# Substitutions in an antibody Fv against YbxF

The target was YbxF, an RNA-binding protein from Geobacillus stearothermophilus.

Target sequence: MSYEKVLQAGKIVIGTKQTIRALKEGEATEVIVAEDADLPIIEKVTAAANEANVPVTKVDSMKKLGKACKIQVGAAAVAILR

The binder was an antibody Fv, numbered sequentially along each chain.

Starting sequences: VH: QVQLQESGPGLVKPSETLSLTCTVSGFSVSNNFWHWVRQAPGKGLEWLGVIFSEGTTNYNTPFTSRLTISVDTSKNQFSLKLSSVTAADTAVYYCARLDDYTFAHWGQGTLVTVSS VL: EIVLTQSPDFQSVTPKEKVTITCRASQSVRSYLHWYQQKPDQSPKLLIKHASTLLSGIPSRFSGSGSGTDFTLTINSLEAEDAATYYCQQTRKLPLTFGQGTKLEIK

Modelled complex:
Amino acid sequence: MSYEKVLQAGKIVIGTKQTIRALKEGEATEVIVAEDADLPIIEKVTAAANEANVPVTKVDSMKKLGKACKIQVGAAAVAILR
Amino acid sequence: QVQLQESGPGLVKPSETLSLTCTVSGFSVSNNFWHWVRQAPGKGLEWLGVIFSEGTTNYNTPFTSRLTISVDTSKNQFSLKLSSVTAADTAVYYCARLDDYTFAHWGQGTLVTVSS
Amino acid sequence: EIVLTQSPDFQSVTPKEKVTITCRASQSVRSYLHWYQQKPDQSPKLLIKHASTLLSGIPSRFSGSGSGTDFTLTINSLEAEDAATYYCQQTRKLPLTFGQGTKLEIK
């Protein structure tokens, strides 16, 4: 699982809406999506990333992704920024 | 207008790999979620997994070690490989497209029998 | 994994009568619950999406209700062509899951 990409990233945005905005504005270089998120979230983020030609990496847990982002809640999606 | 058609061998020997292809017409396989579902004779529907375009996959837990779903964009197809099959894998296999979080589009289904 | 339990498994019904099929989820699926009809040797056909939205071309005698964990498919005034197996499905979380099915027959 690729939580290390988040841990090693210099600049990120956290959350579904912020991730999609970063994708639409051309700011994202990679997107991380948790497989245990609600399917509508996974689909929306994955489609936005594909439209922006940005790779999607899956991880298995919102809880672990939130921890990798240093927050006290789970995260469904994260964008790594330029 | 979206049409899905499964194809592949109808008979597979135990311990071998079941391999199926879904040909998509009227729609591009790119930027879409493509699913495999199966139904053992006389039984209910079982979701196997999904692929998005050429990349991200999610497999139902019992199949994570045996299932591979892939896409061939040049042929507008997606495929299923299920390794190490047994009689329990005998089923009608359906390909399906997720649209508005539902399966509005299904293939006709193809029966695969696992038998010596 | 979200388990969907349908009731009943089987029902033999007189034409023109009302049929009710229930689907219970082991955890909330919000409104991401859908109903399919499957006749012998055919692919499943989507009837109702998102608990209560009837698909175009589906007779108005079909309706769906519920949210969260308890859902109902209703057929008002059953017709002979409604003999089939009915499945609920949740699409809130992976893995996607189906109910075990309800087979309806005509008396």

The site on YbxF ran from an acidic loop (E35, D36, D38) into a helix carrying L39, P40, I42, E43, T46, A47 and N50, with V56 and K58 on a nearby strand. Every structure here was modeled, and every binding outcome is a prediction drawn from the modeled interface rather than a measurement. Each design was compared with the baseline, the best design up to that point.

## Design 1: light-chain K93→R

Light-chain K93, in CDR-L3, formed a salt bridge with target D38 and a hydrogen bond to the backbone of D36. Against the baseline, K93→R was predicted to lose on binding. Arginine could not be placed reliably. Since the charge was preserved, its broader tip may have suited the loop less well than lysine's compact amine.

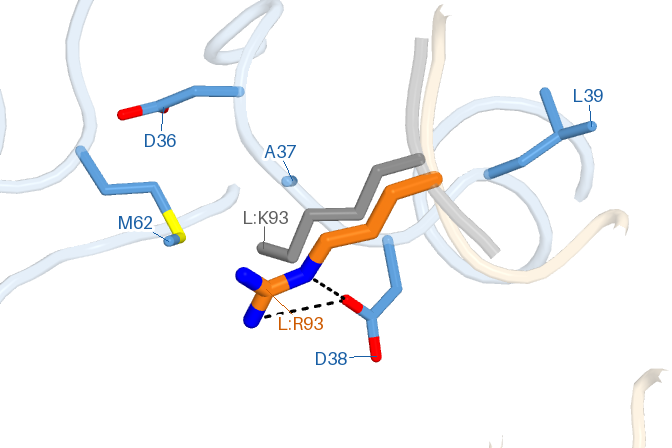
Light-chain K93→R is shown with the old side chain gray, the new one orange, and target residues including D36, D38 and L39 blue. Dashes in these pictures mark polar contacts in a single prediction; the description keeps to bonds found in a majority of the models.

## Design 2: light-chain R30→D

Light-chain R30, in CDR-L1, also made a salt bridge with target D38. The R30→D variant showed greatly reduced binding in the prediction. Its contacts were uncertain, but a carboxylate facing the acidic loop would plausibly turn attraction into repulsion.

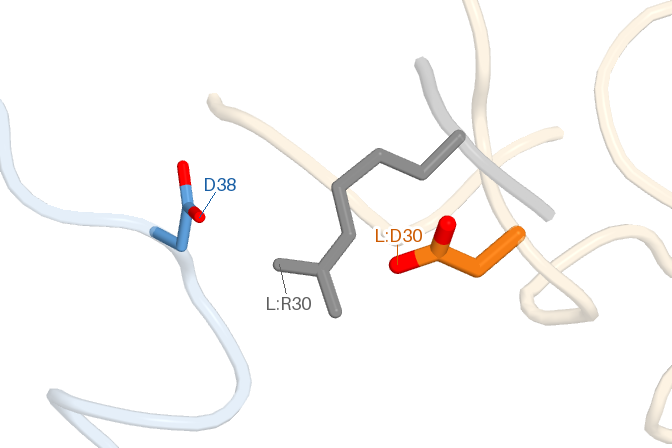
Light-chain R30→D is shown with target D38.

## Design 3: heavy-chain F33→D

Heavy-chain F33, in CDR-H1, rested against target E43 and T46. After F33→D, the binder was predicted to bind far more tightly, and this became the baseline.

The aspartate sat near the like charge of E43, so its own contacts did not explain the gain. Nearby, heavy-chain F52 traded target T46 and N50 for the hydrophobic L39 and I42, and heavy-chain E54 met T46, although heavy-chain T57 lost its backbone hydrogen bond to target K58. Removing the ring may have let CDR-H2 settle better against the helix.

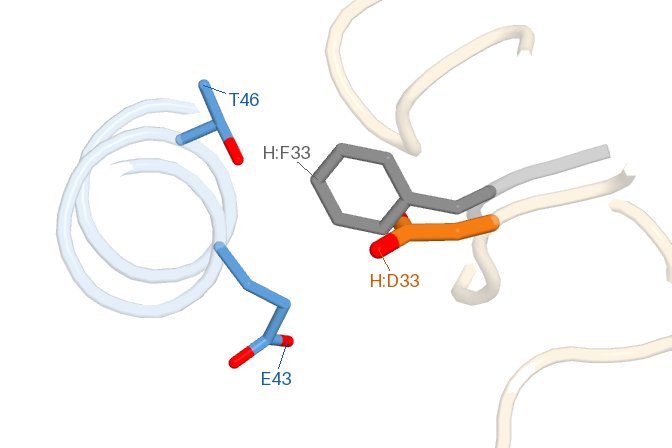
Heavy-chain F33→D is shown with target E43 and T46.

## Design 4: heavy-chain N58→I

Heavy-chain N58, in CDR-H2, was hydrogen-bonded to target E35. For the N58→I variant, computed affinity declined sharply. No dependable binding geometry emerged. Isoleucine's side chain cannot make that bond, which may have mattered in this background.

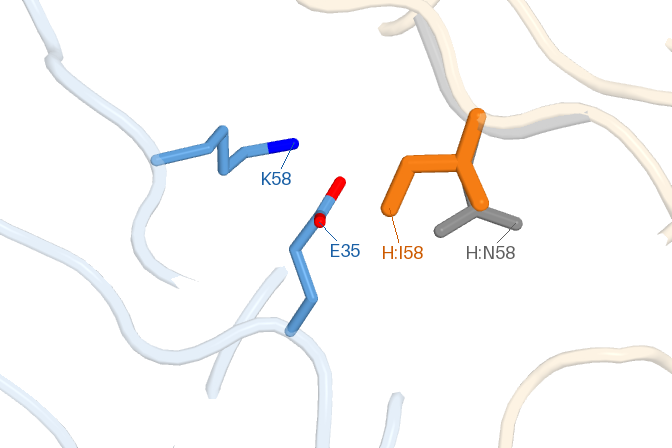
Heavy-chain N58→I is overlaid on the earlier design's pose, with target E35 and K58.

## Design 5: heavy-chain E54→R / light-chain L96→Y

Heavy-chain E54, in CDR-H2, lay against target T46, N50 and V56, while light-chain L96, in CDR-L3, grazed L39. I read the prediction for E54→R/L96→Y as a large loss for binding. The complex could not be modeled with confidence. Both substitutions added bulk, so crowding was possible, but neither could be blamed individually.

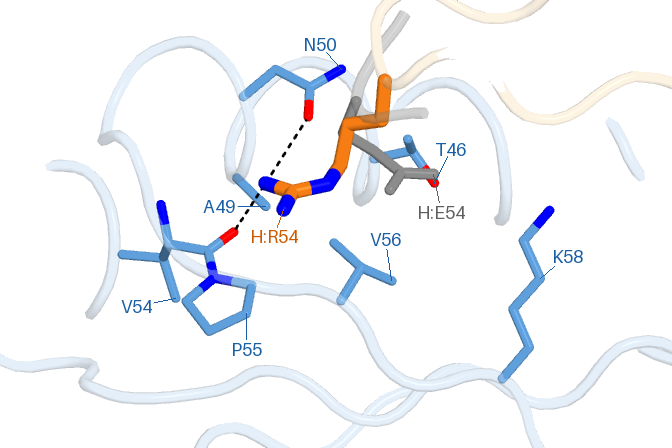
Heavy-chain E54→R is shown with target residues including T46, N50 and V56.

## Design 6: heavy-chain D33→Y

Heavy-chain D33 held its negative charge close to target E43. D33→Y was expected to lower affinity substantially. The tyrosine leaned on E43 and hydrogen-bonded to its backbone, but hydrogen bonds from heavy-chain N31 to target N50 and from heavy-chain T56 to target K58 disappeared. As with phenylalanine, a large ring here seemed to compromise the surrounding fit.

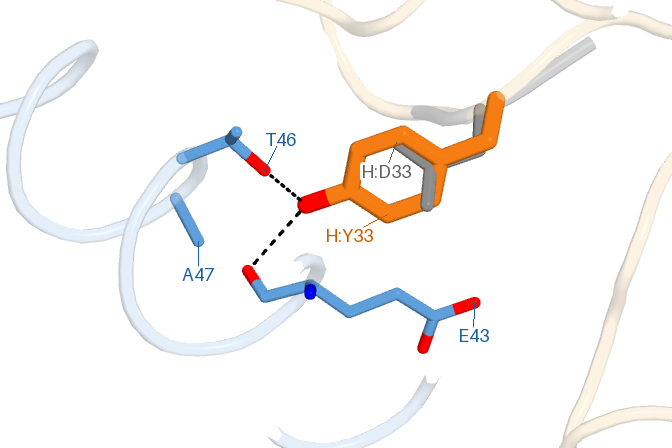
Heavy-chain D33→Y is shown with target E43, T46 and A47.

## Design 7: heavy-chain N58→I / light-chain R92→L

Heavy-chain N58 still bonded to target E35. Light-chain R92, in CDR-L3, lay along target D38, formed a salt bridge with it, and shared a backbone-to-backbone hydrogen bond with L39. Against the baseline, N58→I/R92→L was predicted to win on binding, and both substitutions were kept.

The isoleucine contacted E35, while the leucine gave up the salt bridge but preserved the packing and backbone bond. In the heavy chain, F52 regained target T46, Y101 reached target L39, and the backbone of T57 replaced T56 in bonding to target K58. Only R92→L separated this design from design 4, so leucine apparently helped when I58 was present, perhaps by changing how the Fv sat. It was never tested alone.

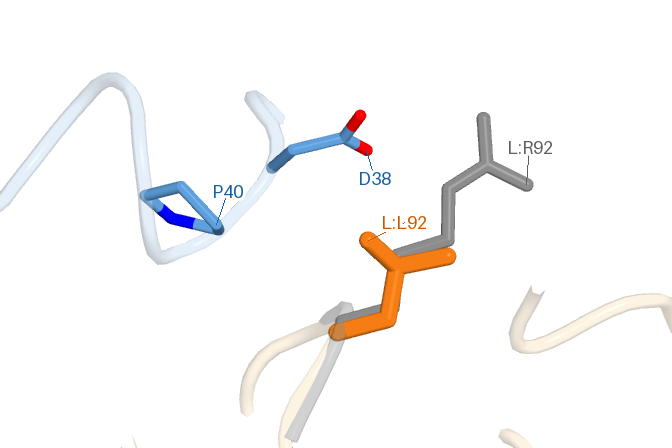
Light-chain R92→L is shown with target D38 and P40.

## Design 8: heavy-chain S53→R

Heavy-chain S53, in CDR-H2, only brushed target T46, A47 and N50. The S53→R variant showed improved predicted binding and became the baseline. Arginine formed a salt bridge with target E43 and lay across A47 and N50. Its length and charge probably let it use helix surface that serine could scarcely reach.

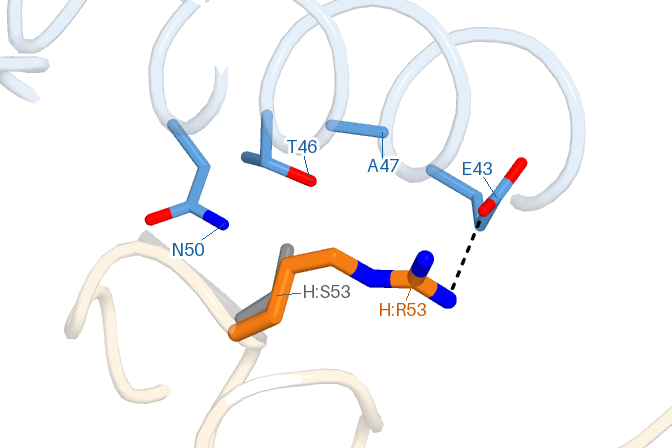
Heavy-chain S53→R is shown with target E43, T46, A47 and N50.

## Design 9: heavy-chain L98→D / light-chain Y32→L

Heavy-chain L98, in CDR-H3, had marginal contact with target L39, and light-chain Y32, in CDR-L1, rested on P40. After L98→D/Y32→L, the binder was predicted to bind much more loosely. Its placement was uncertain. A charge beside hydrophobic L39 could be costly, though this pair alone could not establish the cause.

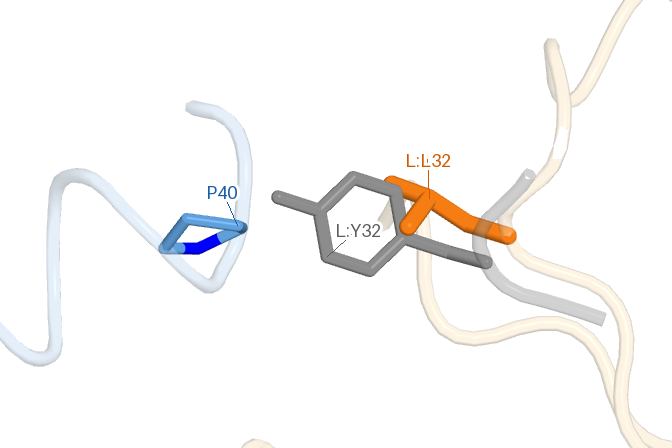
Light-chain Y32→L is overlaid on the earlier design's pose, with target P40.

## Design 10: heavy-chain T57→A / light-chain Y32→L

Heavy-chain T57, in CDR-H2, bonded through its backbone to target K58, and light-chain Y32 touched P40. For the T57→A/Y32→L variant, computed affinity held roughly steady, and neither substitution was kept. Alanine had no lasting target contact, while leucine maintained the packing against P40. This tolerance suggested that heavy-chain L98→D was the likelier problem in design 9.

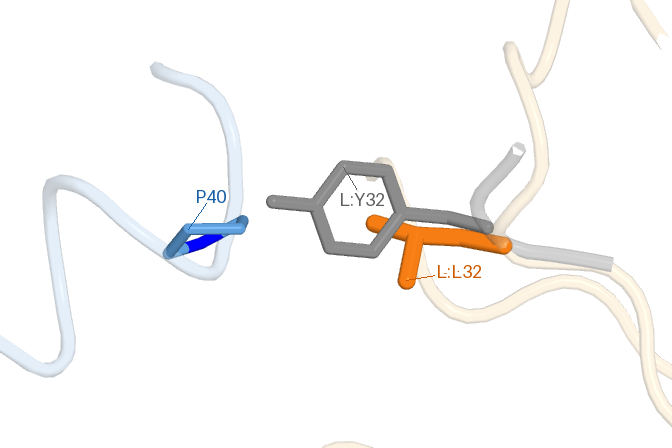
Light-chain Y32→L is shown with target P40.

## Design 11: heavy-chain D33→K/F52→L

Heavy-chain D33 sat near target E43, and heavy-chain F52 covered L39, I42 and T46. I read D33→K/F52→L as a predicted loss for binding.

Lysine made a salt bridge with E43, but heavy-chain R53 lost its own, along with its contacts to target A47 and N50. Leucine only skimmed the helix. Competition for E43, loss of the aromatic surface, or both may have outweighed the new charge pair.

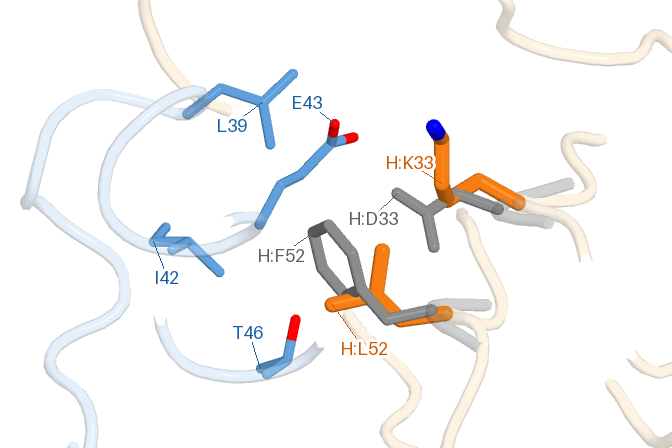
Heavy-chain D33→K/F52→L is shown with target L39, I42, E43 and T46.

## Design 12: light-chain L92→H

Light-chain L92 pressed against target D38 and shared a backbone hydrogen bond with L39. L92→H was expected to lower affinity greatly. There were no trustworthy contacts to explain this, though a rigid, polar ring may have fitted poorly where leucine had sat.

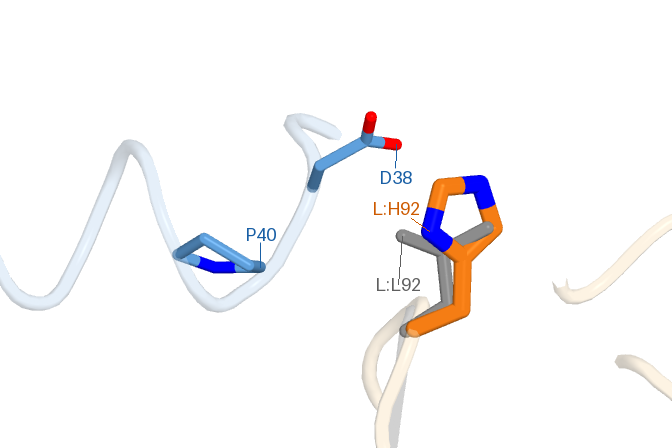
Light-chain L92→H is overlaid on the earlier design's pose, with target D38 and P40.

## Design 13: heavy-chain E54→G

Heavy-chain E54 contacted target T46, N50 and V56. Against the baseline, E54→G was predicted to win on binding, and it was carried forward. Glycine retained only a faint contact with N50, while heavy-chain I58 now reached target I42. Less bulk or more backbone freedom may have let CDR-H2 fit more closely.

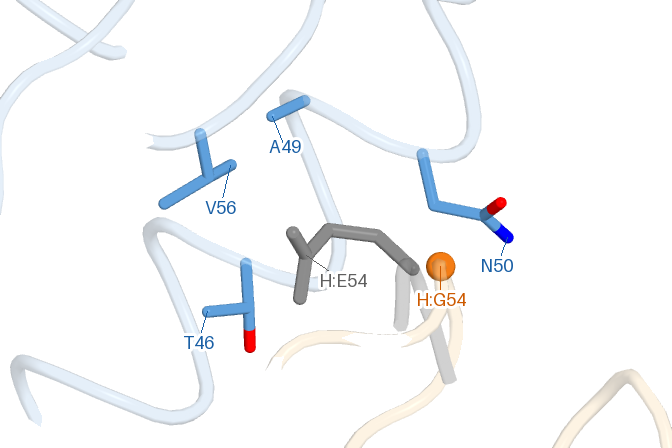
Heavy-chain E54→G is shown with target T46, A49, N50 and V56.

## Design 14: heavy-chain S30→R

Heavy-chain S30, in CDR-H1, just reached target N50. The S30→R variant showed essentially unchanged predicted binding and was not kept. Arginine made the same glancing contact, probably because this position lay at the rim of the interface.

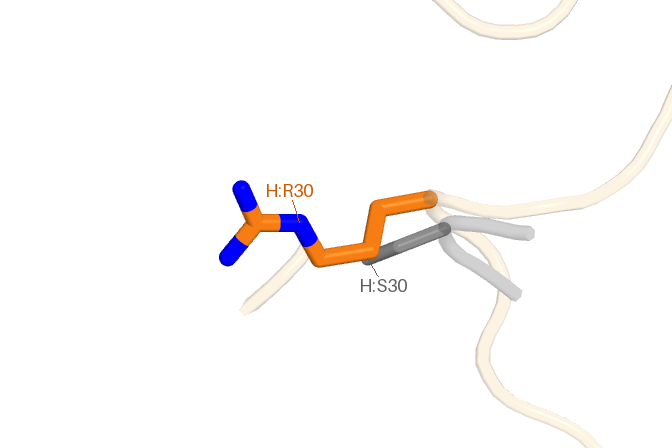
Heavy-chain S30→R is shown with no target residue near enough to draw.

## Design 15: heavy-chain T57→Y

Heavy-chain T57 held target K58 by a backbone hydrogen bond. After T57→Y, the binder was predicted to bind about as before, so the baseline stood. The bond persisted, and heavy-chain T56 gained contact with target T46. Side-chain identity seemed to matter little here, as alanine had also suggested.

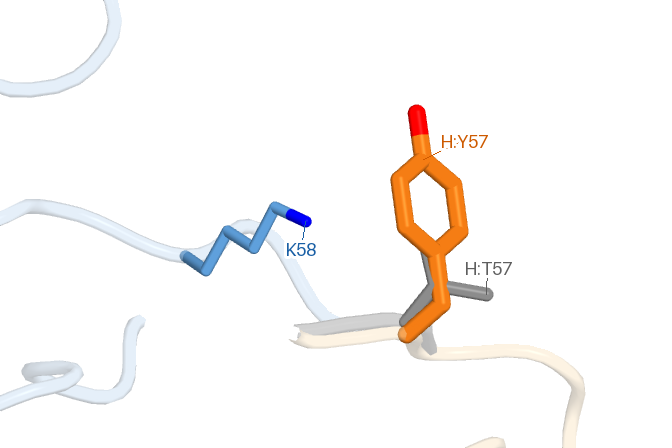
Heavy-chain T57→Y is shown with target K58.

## Design 16: heavy-chain R53→E

Heavy-chain R53 paired with target E43 and lay over A47 and N50. For the R53→E variant, computed affinity declined steeply. The model offered no reliable arrangement, but glutamate would forfeit the salt bridge and probably repel E43, especially with heavy-chain D33 already nearby.

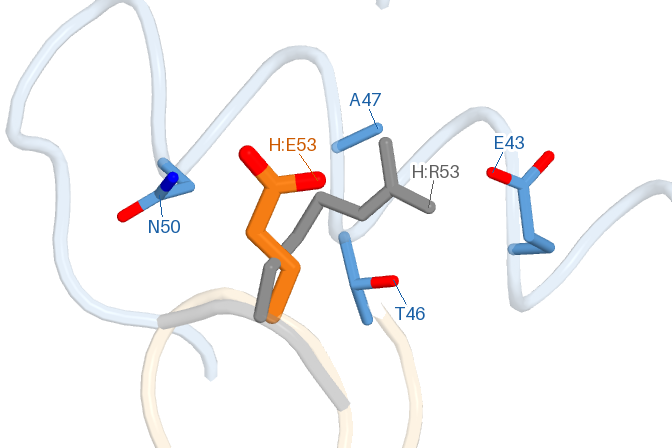
Heavy-chain R53→E is overlaid on the earlier design's pose, with target E43, T46, A47 and N50.

## Design 17: light-chain T53→Q/L96→I

Light-chain T53, in CDR-L2, had no consistent target contact, and light-chain L96 lightly touched target L39. I read the prediction for T53→Q/L96→I as a non-event for binding, and neither was kept. Glutamine stayed unengaged, while isoleucine made fuller contact with L39 without evident benefit.

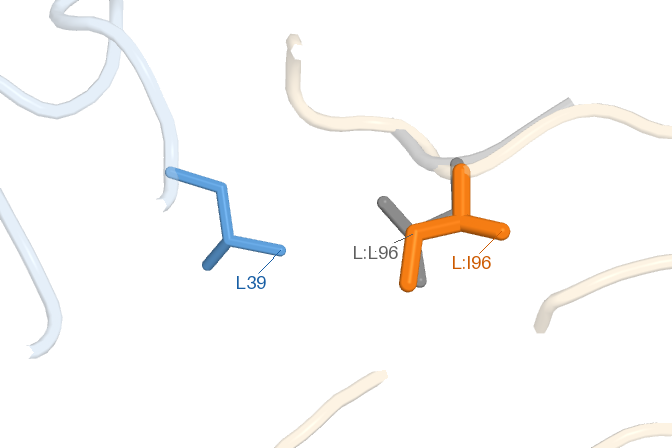
Light-chain L96→I is shown with target L39.

## The final design

Design 13 was the best overall, with predicted binding far better than the start and a confidently modeled interface. It carried heavy-chain F33→D/S53→R/E54→G/N58→I and light-chain R92→L.

Final sequences: VH: QVQLQESGPGLVKPSETLSLTCTVSGFSVSNNDWHWVRQAPGKGLEWLGVIFRGGTTIYNTPFTSRLTISVDTSKNQFSLKLSSVTAADTAVYYCARLDDYTFAHWGQGTLVTVSS VL: EIVLTQSPDFQSVTPKEKVTITCRASQSVRSYLHWYQQKPDQSPKLLIKHASTLLSGIPSRFSGSGSGTDFTLTINSLEAEDAATYYCQQTLKLPLTFGQGTKLEIK

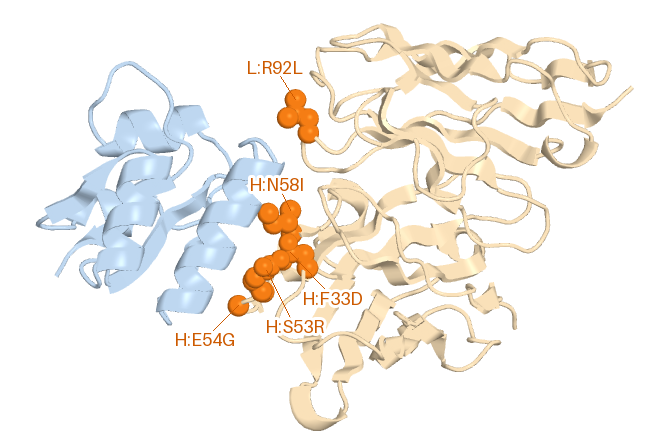
The final complex is shown with the target pale blue, the binder pale orange, and side chains that differ from the start as orange spheres.

## What YbxF wants from a binder

Along the target helix, the predictions favored hydrophobic coverage of L39, P40 and I42, supplied by heavy-chain F52, I58 and Y101 and light-chain Y32 and L94. They also favored a long, positive side chain at heavy-chain 53 to pair with target E43, and small residues at heavy-chain 33 and 54, apparently to let their neighbors fit.

At the acidic loop, they preferred lysine at light-chain 93 and arginine over aspartate at light-chain 30. Leucine was favored at light-chain 92 in combination with heavy-chain I58, which fared poorly without it. Heavy-chain 30 and 57 tolerated the substitutions tried.

The predictions argued against aromatic rings at heavy-chain 33, histidine at light-chain 92, and negative charge at heavy-chain 53 or light-chain 30. Paired substitutions cast less certain doubt on shrinking heavy-chain F52, putting lysine at heavy-chain 33 or aspartate at heavy-chain 98, and adding bulk at heavy-chain 54 or light-chain 96.